Scientist: A phenylalanine on a short helix stands out at this site on the target, a cob(I)yrinic acid a,c-diamide adenosyltransferase from Eubacteriales.

The target reads: MAHLKKGCLQIYCGDGKGKTTASVGLAVRAAGTGMKVYFCQVMKDGRSGEVEMLKKLGVNYHCCGERLGFFWNMTEEQKAAAARLYNQLFDEAVKTAAEEDYDLLVIDEFISAYNHGFIDQKKALHFFLNRPEHLEVVLTGREPGEELLELADYVTEMRKVKHPFDQGIPARKGIEL

The starting 63-residue minibinder reads: MDEFIKLYTLLDYHGIDDSEIYMAEMFYEQTGSLTEALEIAYENGFGNKKEYDAIKKKLAKLQ

Co-folded model of the target and the binder:
């Protein structure tokens, strides 16, 4: 399989549903065409329904859900430990994607971790600017800052127009949960 | 479990990212209180004051 001539930086953002789902859908499409896909979920436990399906498709999936459980009391020491884990997850993802010649790197929930300073912002920006030319990158999160928006080749905003909450419908396993 | 679904649905309605809702779930498992879980999540930098105030008001009505 030949590499992309130009890998783009994509952001799925906004206050509506669909950011993670779109990134999963792209990962499935890319894997289906024979691309090497690295799928990293920041600040998640790896128990959602898509994870096992991604793995079955040969997607290299990683998260730090088990590590997150250690830091739920959120002392300053615990916050620093979380930042180390999230930075380690990010470092491993970008190193592997670049060195093992990946076609697509998805970093789901990146924006929140980046904005809170859990991921080293200068390091992340440096990678995005200097990544392999063929590497497609997808970032998801509600509110990307100006510096990320300027770097991105795609910015797709999921805007909430209607929500089942207004009809009294709670979150449902397999859909929202 | 059923009680947390109320908070999840409300946070999702306000566009809070799933990763941040997951952290609120862990705080709820700790405290047994939806209100306290929301407060701890806000104190750790999730959301802004206006959103927090709106969410807290709606949560009180759901309880």
């Amino acid at each position: 399989m030949a590499h992309l001539k130009k890998g783009c930086l994509q952001i799925y953002c906004g206050d509506g549903k669909g950011k993670t789902t779109a990134s999963v859908g792209l990962a499935v499409r890319a894997a289906g065409t024979g691309m090497k896909v690295y799928f990293c979920q920041v600040m998640k436990d790896g128990r959602s329904g898509e994870v096992e399906m991604l793995k079955k498709l040969g997607v290299n999936y990683h998260c730090c859900g088990e590590r997150l459980g250690f830091f739920w009391n959120m002392t300053e020491e615990q916050k620093a430990a979380a930042a180390r884990l999230y930075n380690q997850l990010f470092d491993e993802a970008v190193k592997t994607a670049a060195e093992e010649d990946y076609d697509l790197l998805v970093i789901d929930e990146f924006i929140s971790a980046y904005n809170h300073g859990f991921i080293d912002q200068k390091k992340a920006l440096h990678f995005f600017l200097n990544r392999p030319e063929h590497l497609e990158v997808v970032l998801t999160g509600r509110e990307p800052g100006e510096e990320l928006l300027e770097l991105a080749d795609y910015v797709t905003e999921m805007r909430k127009v209607k929500h089942p909450f207004d009809q009294g419908i709670p979150a449902r396993k397999g859909i929202e949960l | 479990m059923d009680e947390f679904i109320k908070l999840y649905t409300l946070l999702d309605y306000h566009g809070i990212d799933d990763s941040e809702i997951y952290m609120a779930e862990m705080f709820y498992e700790q405290t047994g209180s939806l209100t306290e879980a929301l407060e701890i999540a806000y104190e750790n930098g999730f959301g802004n004051k206006k959103e927090y105030d709106a969410i807290k008001k709606k949560l009180a009505k759901l309880q």

How does the binder sit?

Colleague: Its first helix lies against that residue, the target's Phe165, while its second runs from the target's Glu109 toward Trp72. Every structure and effect here is computed, and none is measured.

Scientist: What about the binder mutations Tyr8Gln and Leu62Ile?

Colleague: Computed binding goes down. In helix 1, Tyr8 rests on the target's Ala171, Glu176 and Leu177, while Leu62 in helix 4 touches its Phe165. Losing the ring may matter, but this candidate has no reliable pose to inspect.

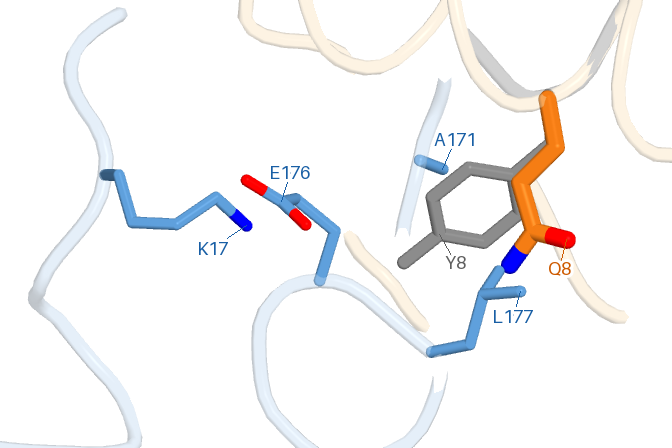
Tyr8Gln near Lys17, Ala171, Glu176 and Leu177, with the old side chain gray, the new one orange and target residues blue. These views use one predicted model apiece and draw its polar contacts as dashes; the description keeps to bonds found in a majority of the models.

Scientist: And Gln30Asn, in helix 2?

Colleague: It is predicted to be beneficial, and carries forward. Both amides lie against the target's Trp72, so the contacts don't explain the gain.

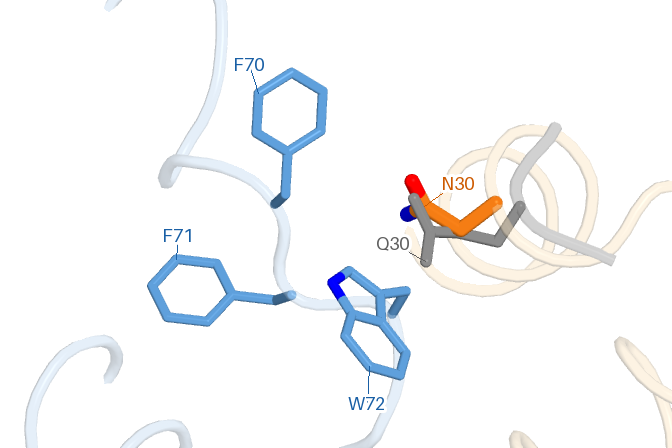
Gln30Asn beside the target's Phe70, Phe71 and Trp72.

Scientist: What happens with Leu10Lys and Glu20Asp?

Colleague: Computed binding falls sharply, and the pose becomes uncertain. Leu10 touches the target's Phe165, and Glu20 hydrogen-bonds to its Ser112 and His116. Either a charge beside the ring or a shorter acid could be responsible.

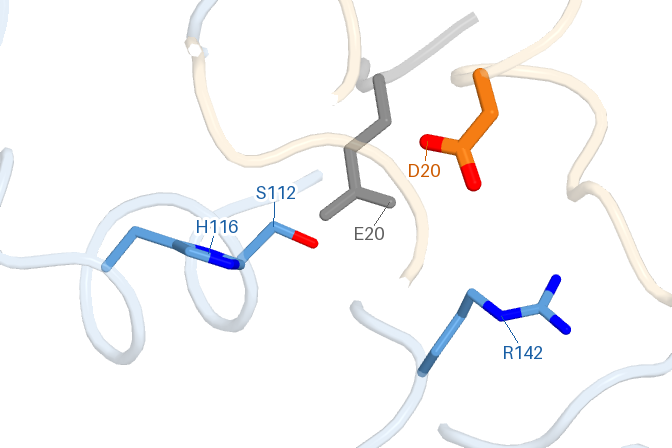
Glu20Asp with the target's Ser112, His116 and Arg142.

Scientist: How about Asn30Glu with Ile40Leu?

Colleague: The pair is predicted to be deleterious. Glu30 gives up the contact with the target's Trp72, and Leu40 in helix 3 loses isoleucine's faint touch there. An acid may suit this aromatic patch poorly.

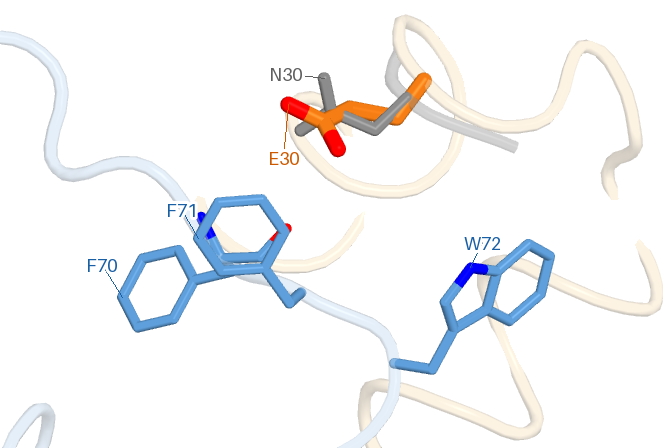
Asn30Glu near the target's Phe70, Phe71 and Trp72.

Scientist: Suppose Ile40Leu comes with Ser19Ala?

Colleague: That is predicted to be neutral, so the best design so far stands. Ala19 still nestles against the target's Met43 and Glu109, though serine's hydrogen bonds to Glu109 disappear. Leu40 seems tolerable here, which casts suspicion on Glu30 in the previous candidate.

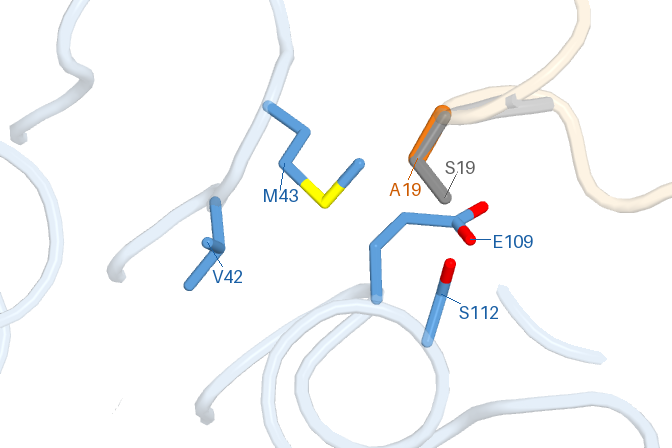
Ser19Ala among the target's Val42, Met43, Glu109 and Ser112.

Scientist: What do Tyr22Phe and Lys58Ile do?

Colleague: They send computed binding far down. Tyr22 in helix 2 spans the target's Met43, Lys44 and Asp45, whereas phenylalanine keeps only Asp45. In helix 4, Ile58 scarcely reaches the target's Phe165, where lysine's long chain rests. Either loss could count.

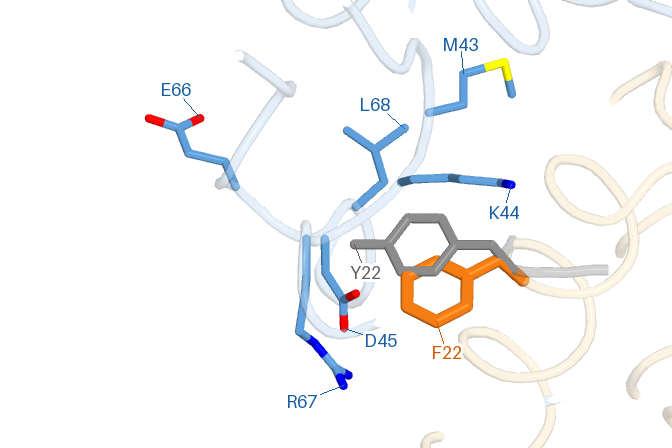
Tyr22Phe beside the target's Met43, Lys44, Asp45 and Glu66.

Scientist: And Met26Leu with Asn44Ile?

Colleague: This candidate is predicted to be strongly deleterious. Leu26 finds the target's Leu68, but Ile44 in helix 3 loses asparagine's contact with the target's Met74 and its hydrogen bond to Lys79. That missing polar link is a plausible cause.

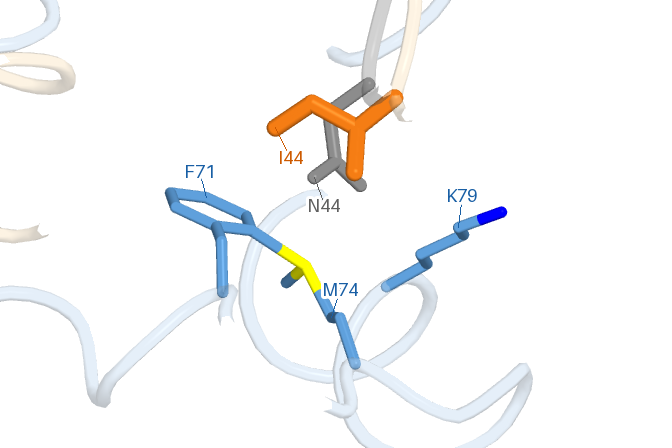
Asn44Ile near the target's Phe71, Met74 and Lys79.

Scientist: What about Phe4Tyr and Met26Gln?

Colleague: Computed binding goes up, and both join the best design so far. Met26 only grazes the target's Arg67 and Gly69, while glutamine lies against its Leu68 and hydrogen-bonds to that backbone. Neither ring at position 4 makes steady contact, so Gln26 is the likelier contributor, though it isn't tested alone.

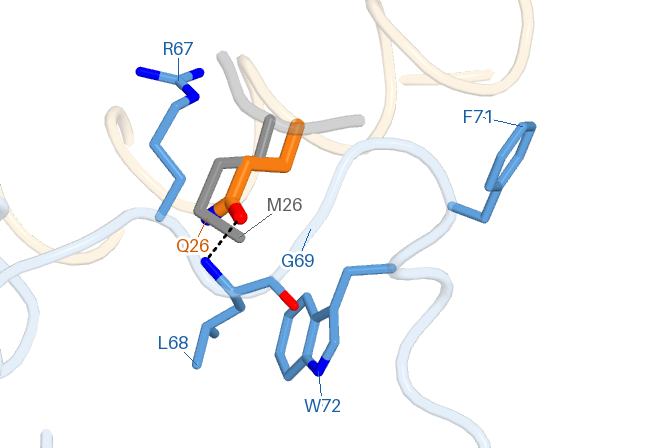
Met26Gln along the target's Arg67, Leu68 and Gly69.

Scientist: How do Leu10Met and Ile16Asp fare?

Colleague: The predicted effect is severely deleterious, with no dependable pose. Leu10 normally meets the target's Phe165, and Ile16, in the loop after helix 1, brushes its Arg142. Aspartate might unsettle that loop, but the mutations can't be separated.

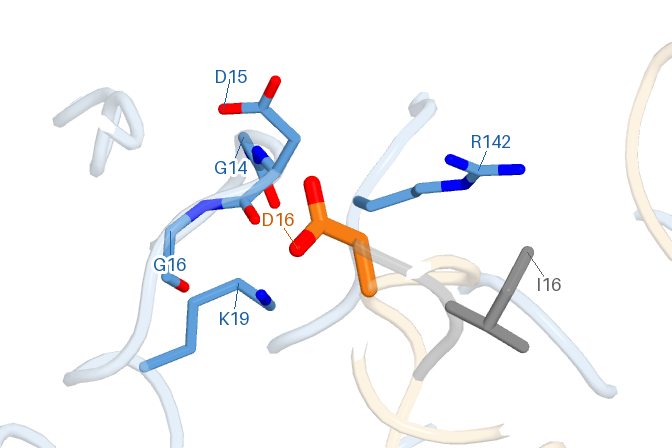
Ile16Asp overlaid on the earlier design's pose, near the target's Asp15, Lys19 and Arg142.

Scientist: And Thr9Leu by itself?

Colleague: Computed binding drops steeply. Leucine still touches the target's Phe165 and Pro170, but cannot replace threonine's hydrogen bond to the Ala171 backbone. This spot on helix 1 seems to need a small polar group.

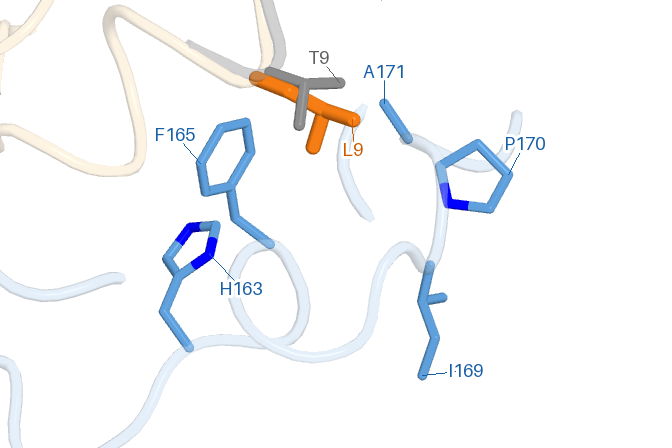
Thr9Leu against the target's Phe165, Pro170 and Ala171.

Scientist: Then what about Thr9Asn with Tyr22Glu?

Colleague: They are predicted to be highly deleterious. Asn9 preserves threonine's packing and hydrogen bond. Glu22 bonds to the backbone of the target's Asp45, but loses its Met43 and brings like charges together. Repulsion is a reasonable suspect, without clearing Asn9.

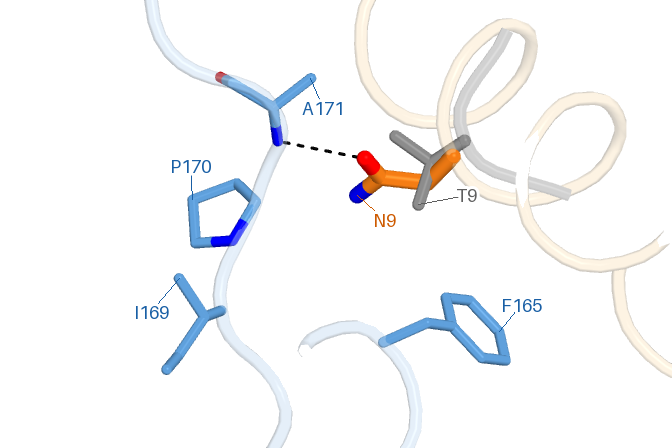
Thr9Asn with the target's Phe165, Pro170 and Ala171.

Scientist: What if Ser19Ala comes with Asp12Gln?

Colleague: Up goes computed binding, and both are kept. Gln12 in helix 1 gives up a salt bridge to the target's Lys17, but packs against its His163 while retaining the hydrogen bond there. Ala19 keeps its packing and a backbone hydrogen bond to the target's Glu109. Its earlier neutral pairing hints that Gln12 contributes more.

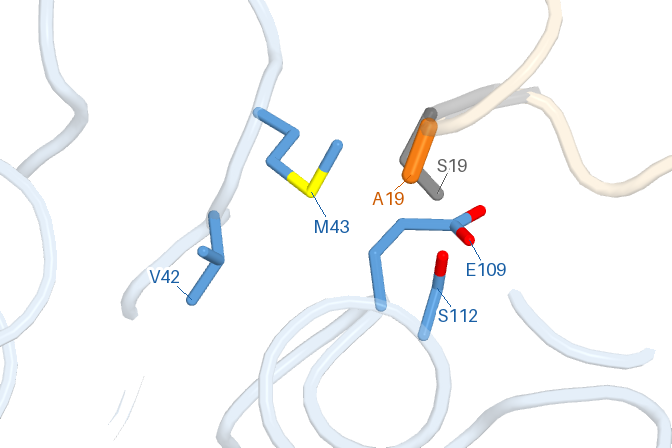
Ser19Ala near the target's Met43, Glu109 and Ser112.

Scientist: And Gln12Ser with Tyr22Ser?

Colleague: Computed binding declines. Ser12 loses the target's His163. Ser22 hardly touches its Met43, forfeiting tyrosine's broad packing and a hydrogen bond to the target's Glu66 backbone. Both serines look too short.

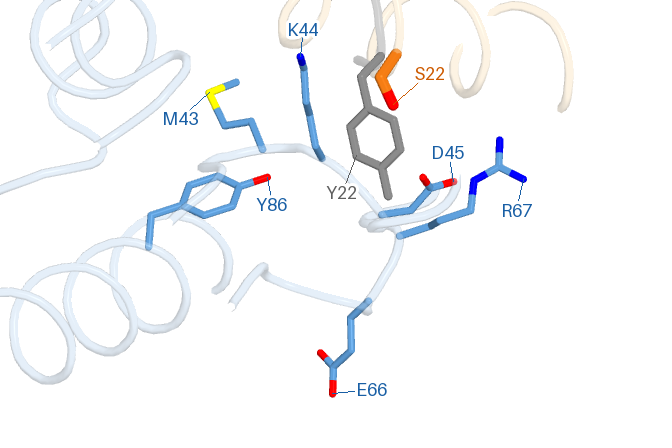
Tyr22Ser near the target's Met43, Lys44, Asp45 and Glu66.

Scientist: What of Tyr4Phe and Tyr8His?

Colleague: Together they are predicted to be deleterious. Position 4 still has no steady partner. His8 holds the target's Ala171 and Leu177 and the hydrogen bond to its Glu176 backbone, but stops packing against Glu176. The smaller ring may cover too little.

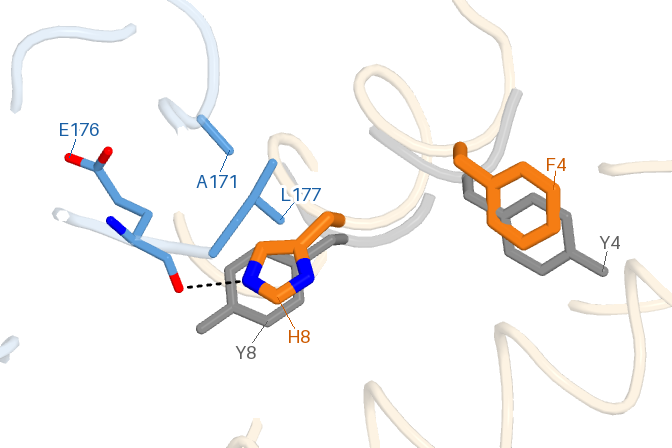
Tyr8His and Tyr4Phe, with the target's Ala171, Glu176 and Leu177.

Scientist: How about Asp18Ser and Glu29Asn, both in helix 2?

Colleague: Computed binding goes down heavily. Ser18 trades a salt bridge with the target's Lys44 for hydrogen bonds to Lys44 and Glu109, and Asn29 loses the salt bridge to its Arg67. Those charge pairs apparently outweigh any relief from repulsion near Glu109.

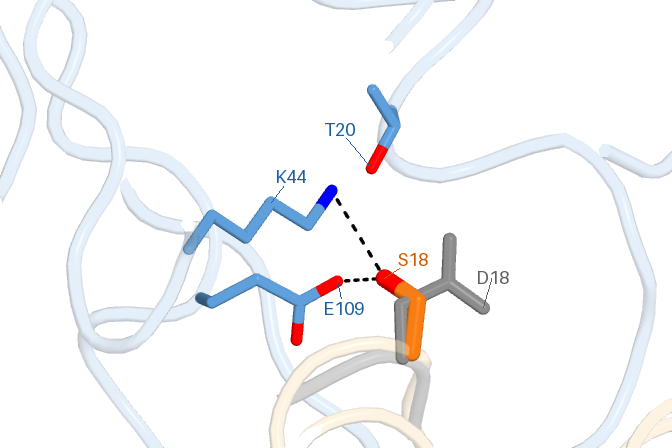
Asp18Ser near the target's Thr20, Lys44 and Glu109.

Scientist: And Gln12Glu with Glu20Tyr?

Colleague: A large deleterious effect is predicted. Glu12 keeps glutamine's contacts with the target's His163. Tyr20 touches the target's Met43 and still bonds to His116, but loses the Ser112 hydrogen bond and a salt bridge to Arg142. Bulk probably substitutes poorly for that polar network, though the new charge at 12 could also hurt.

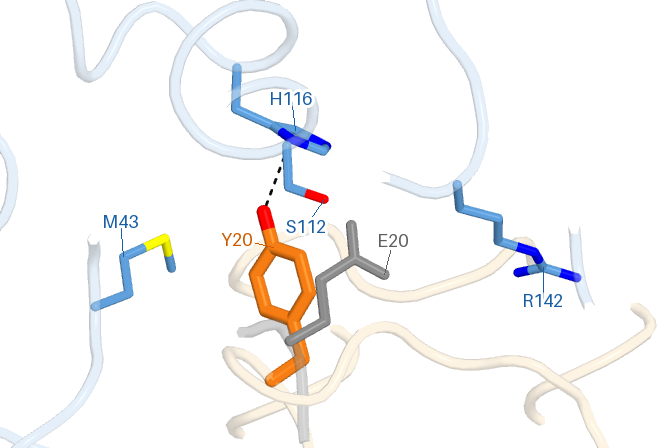
Glu20Tyr among the target's Met43, Ser112, His116 and Arg142.

Scientist: What about Glu43Lys and Gly47Ile?

Colleague: They are predicted to be beneficial, and both stay. Neither Lys43 in helix 3 nor Ile47 in the following loop touches the target steadily, whereas glycine skims its Arg142. Elsewhere, the binder's Asp17 gains a hydrogen bond to the target's Ser112, Glu20 packs against His116, and Gln26 bonds to the Leu68 backbone. The effect may be indirect.

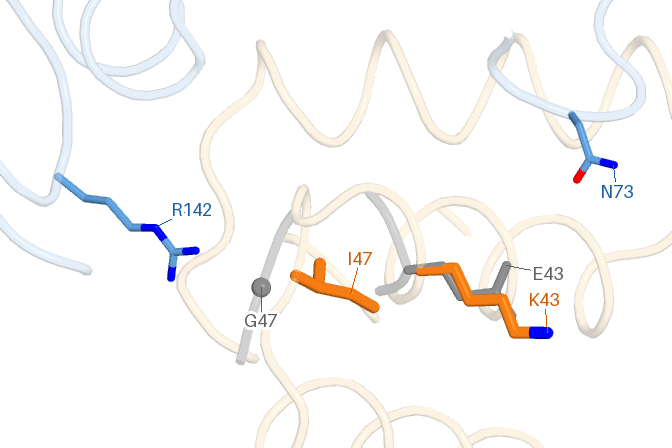
Gly47Ile and Glu43Lys, with the target's Asn73 and Arg142.

Scientist: Which design comes out best overall?

Colleague: That one, carrying Phe4Tyr, Asp12Gln, Ser19Ala, Met26Gln, Gln30Asn, Glu43Lys and Gly47Ile. Its computed binding is far above the start, and its interface is modelled with confidence.

Its sequence is: MDEYIKLYTLLQYHGIDDAEIYMAEQFYENTGSLTEALEIAYKNGFINKKEYDAIKKKLAKLQ

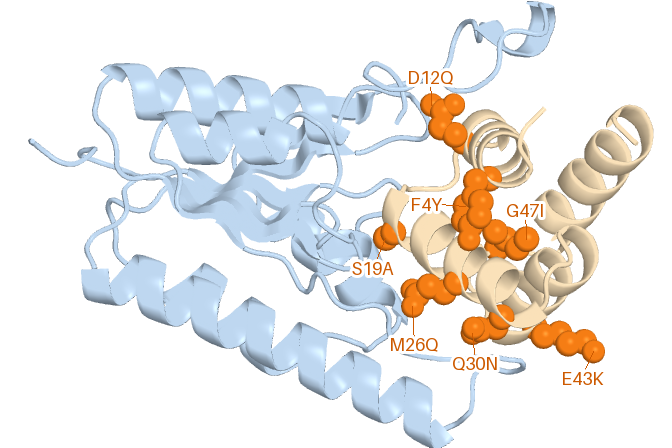
The final complex, with the target pale blue, the binder pale orange and side chains that differ from the start as orange spheres.

Scientist: So what does this target want from a binder?

Colleague: Along helix 1, the predictions favor a large ring at 8 against the target's Glu176 and Leu177, threonine at 9 for its Ala171 backbone, leucine at 10 on its Phe165, and glutamine at 12 on its His163. The binder's Tyr13 and Asp17 also make extensive contacts, but are never varied.

Along helix 2, they favor acids at 18, 20 and 29, facing the target's Lys44, His116 and Arg67 respectively, a small residue at 19, and tyrosine at 22. Amides suit 26 and 30, beside the target's loop around Gly69, and 44, near its Lys79.

They disfavor shrinking the tyrosines, removing those acids, placing an acid beside the target's Asp45, and replacing hydrogen-bonding side chains with hydrophobic ones. Only positions 9 and 30 are tested singly, so the other preferences are inferred from paired mutations.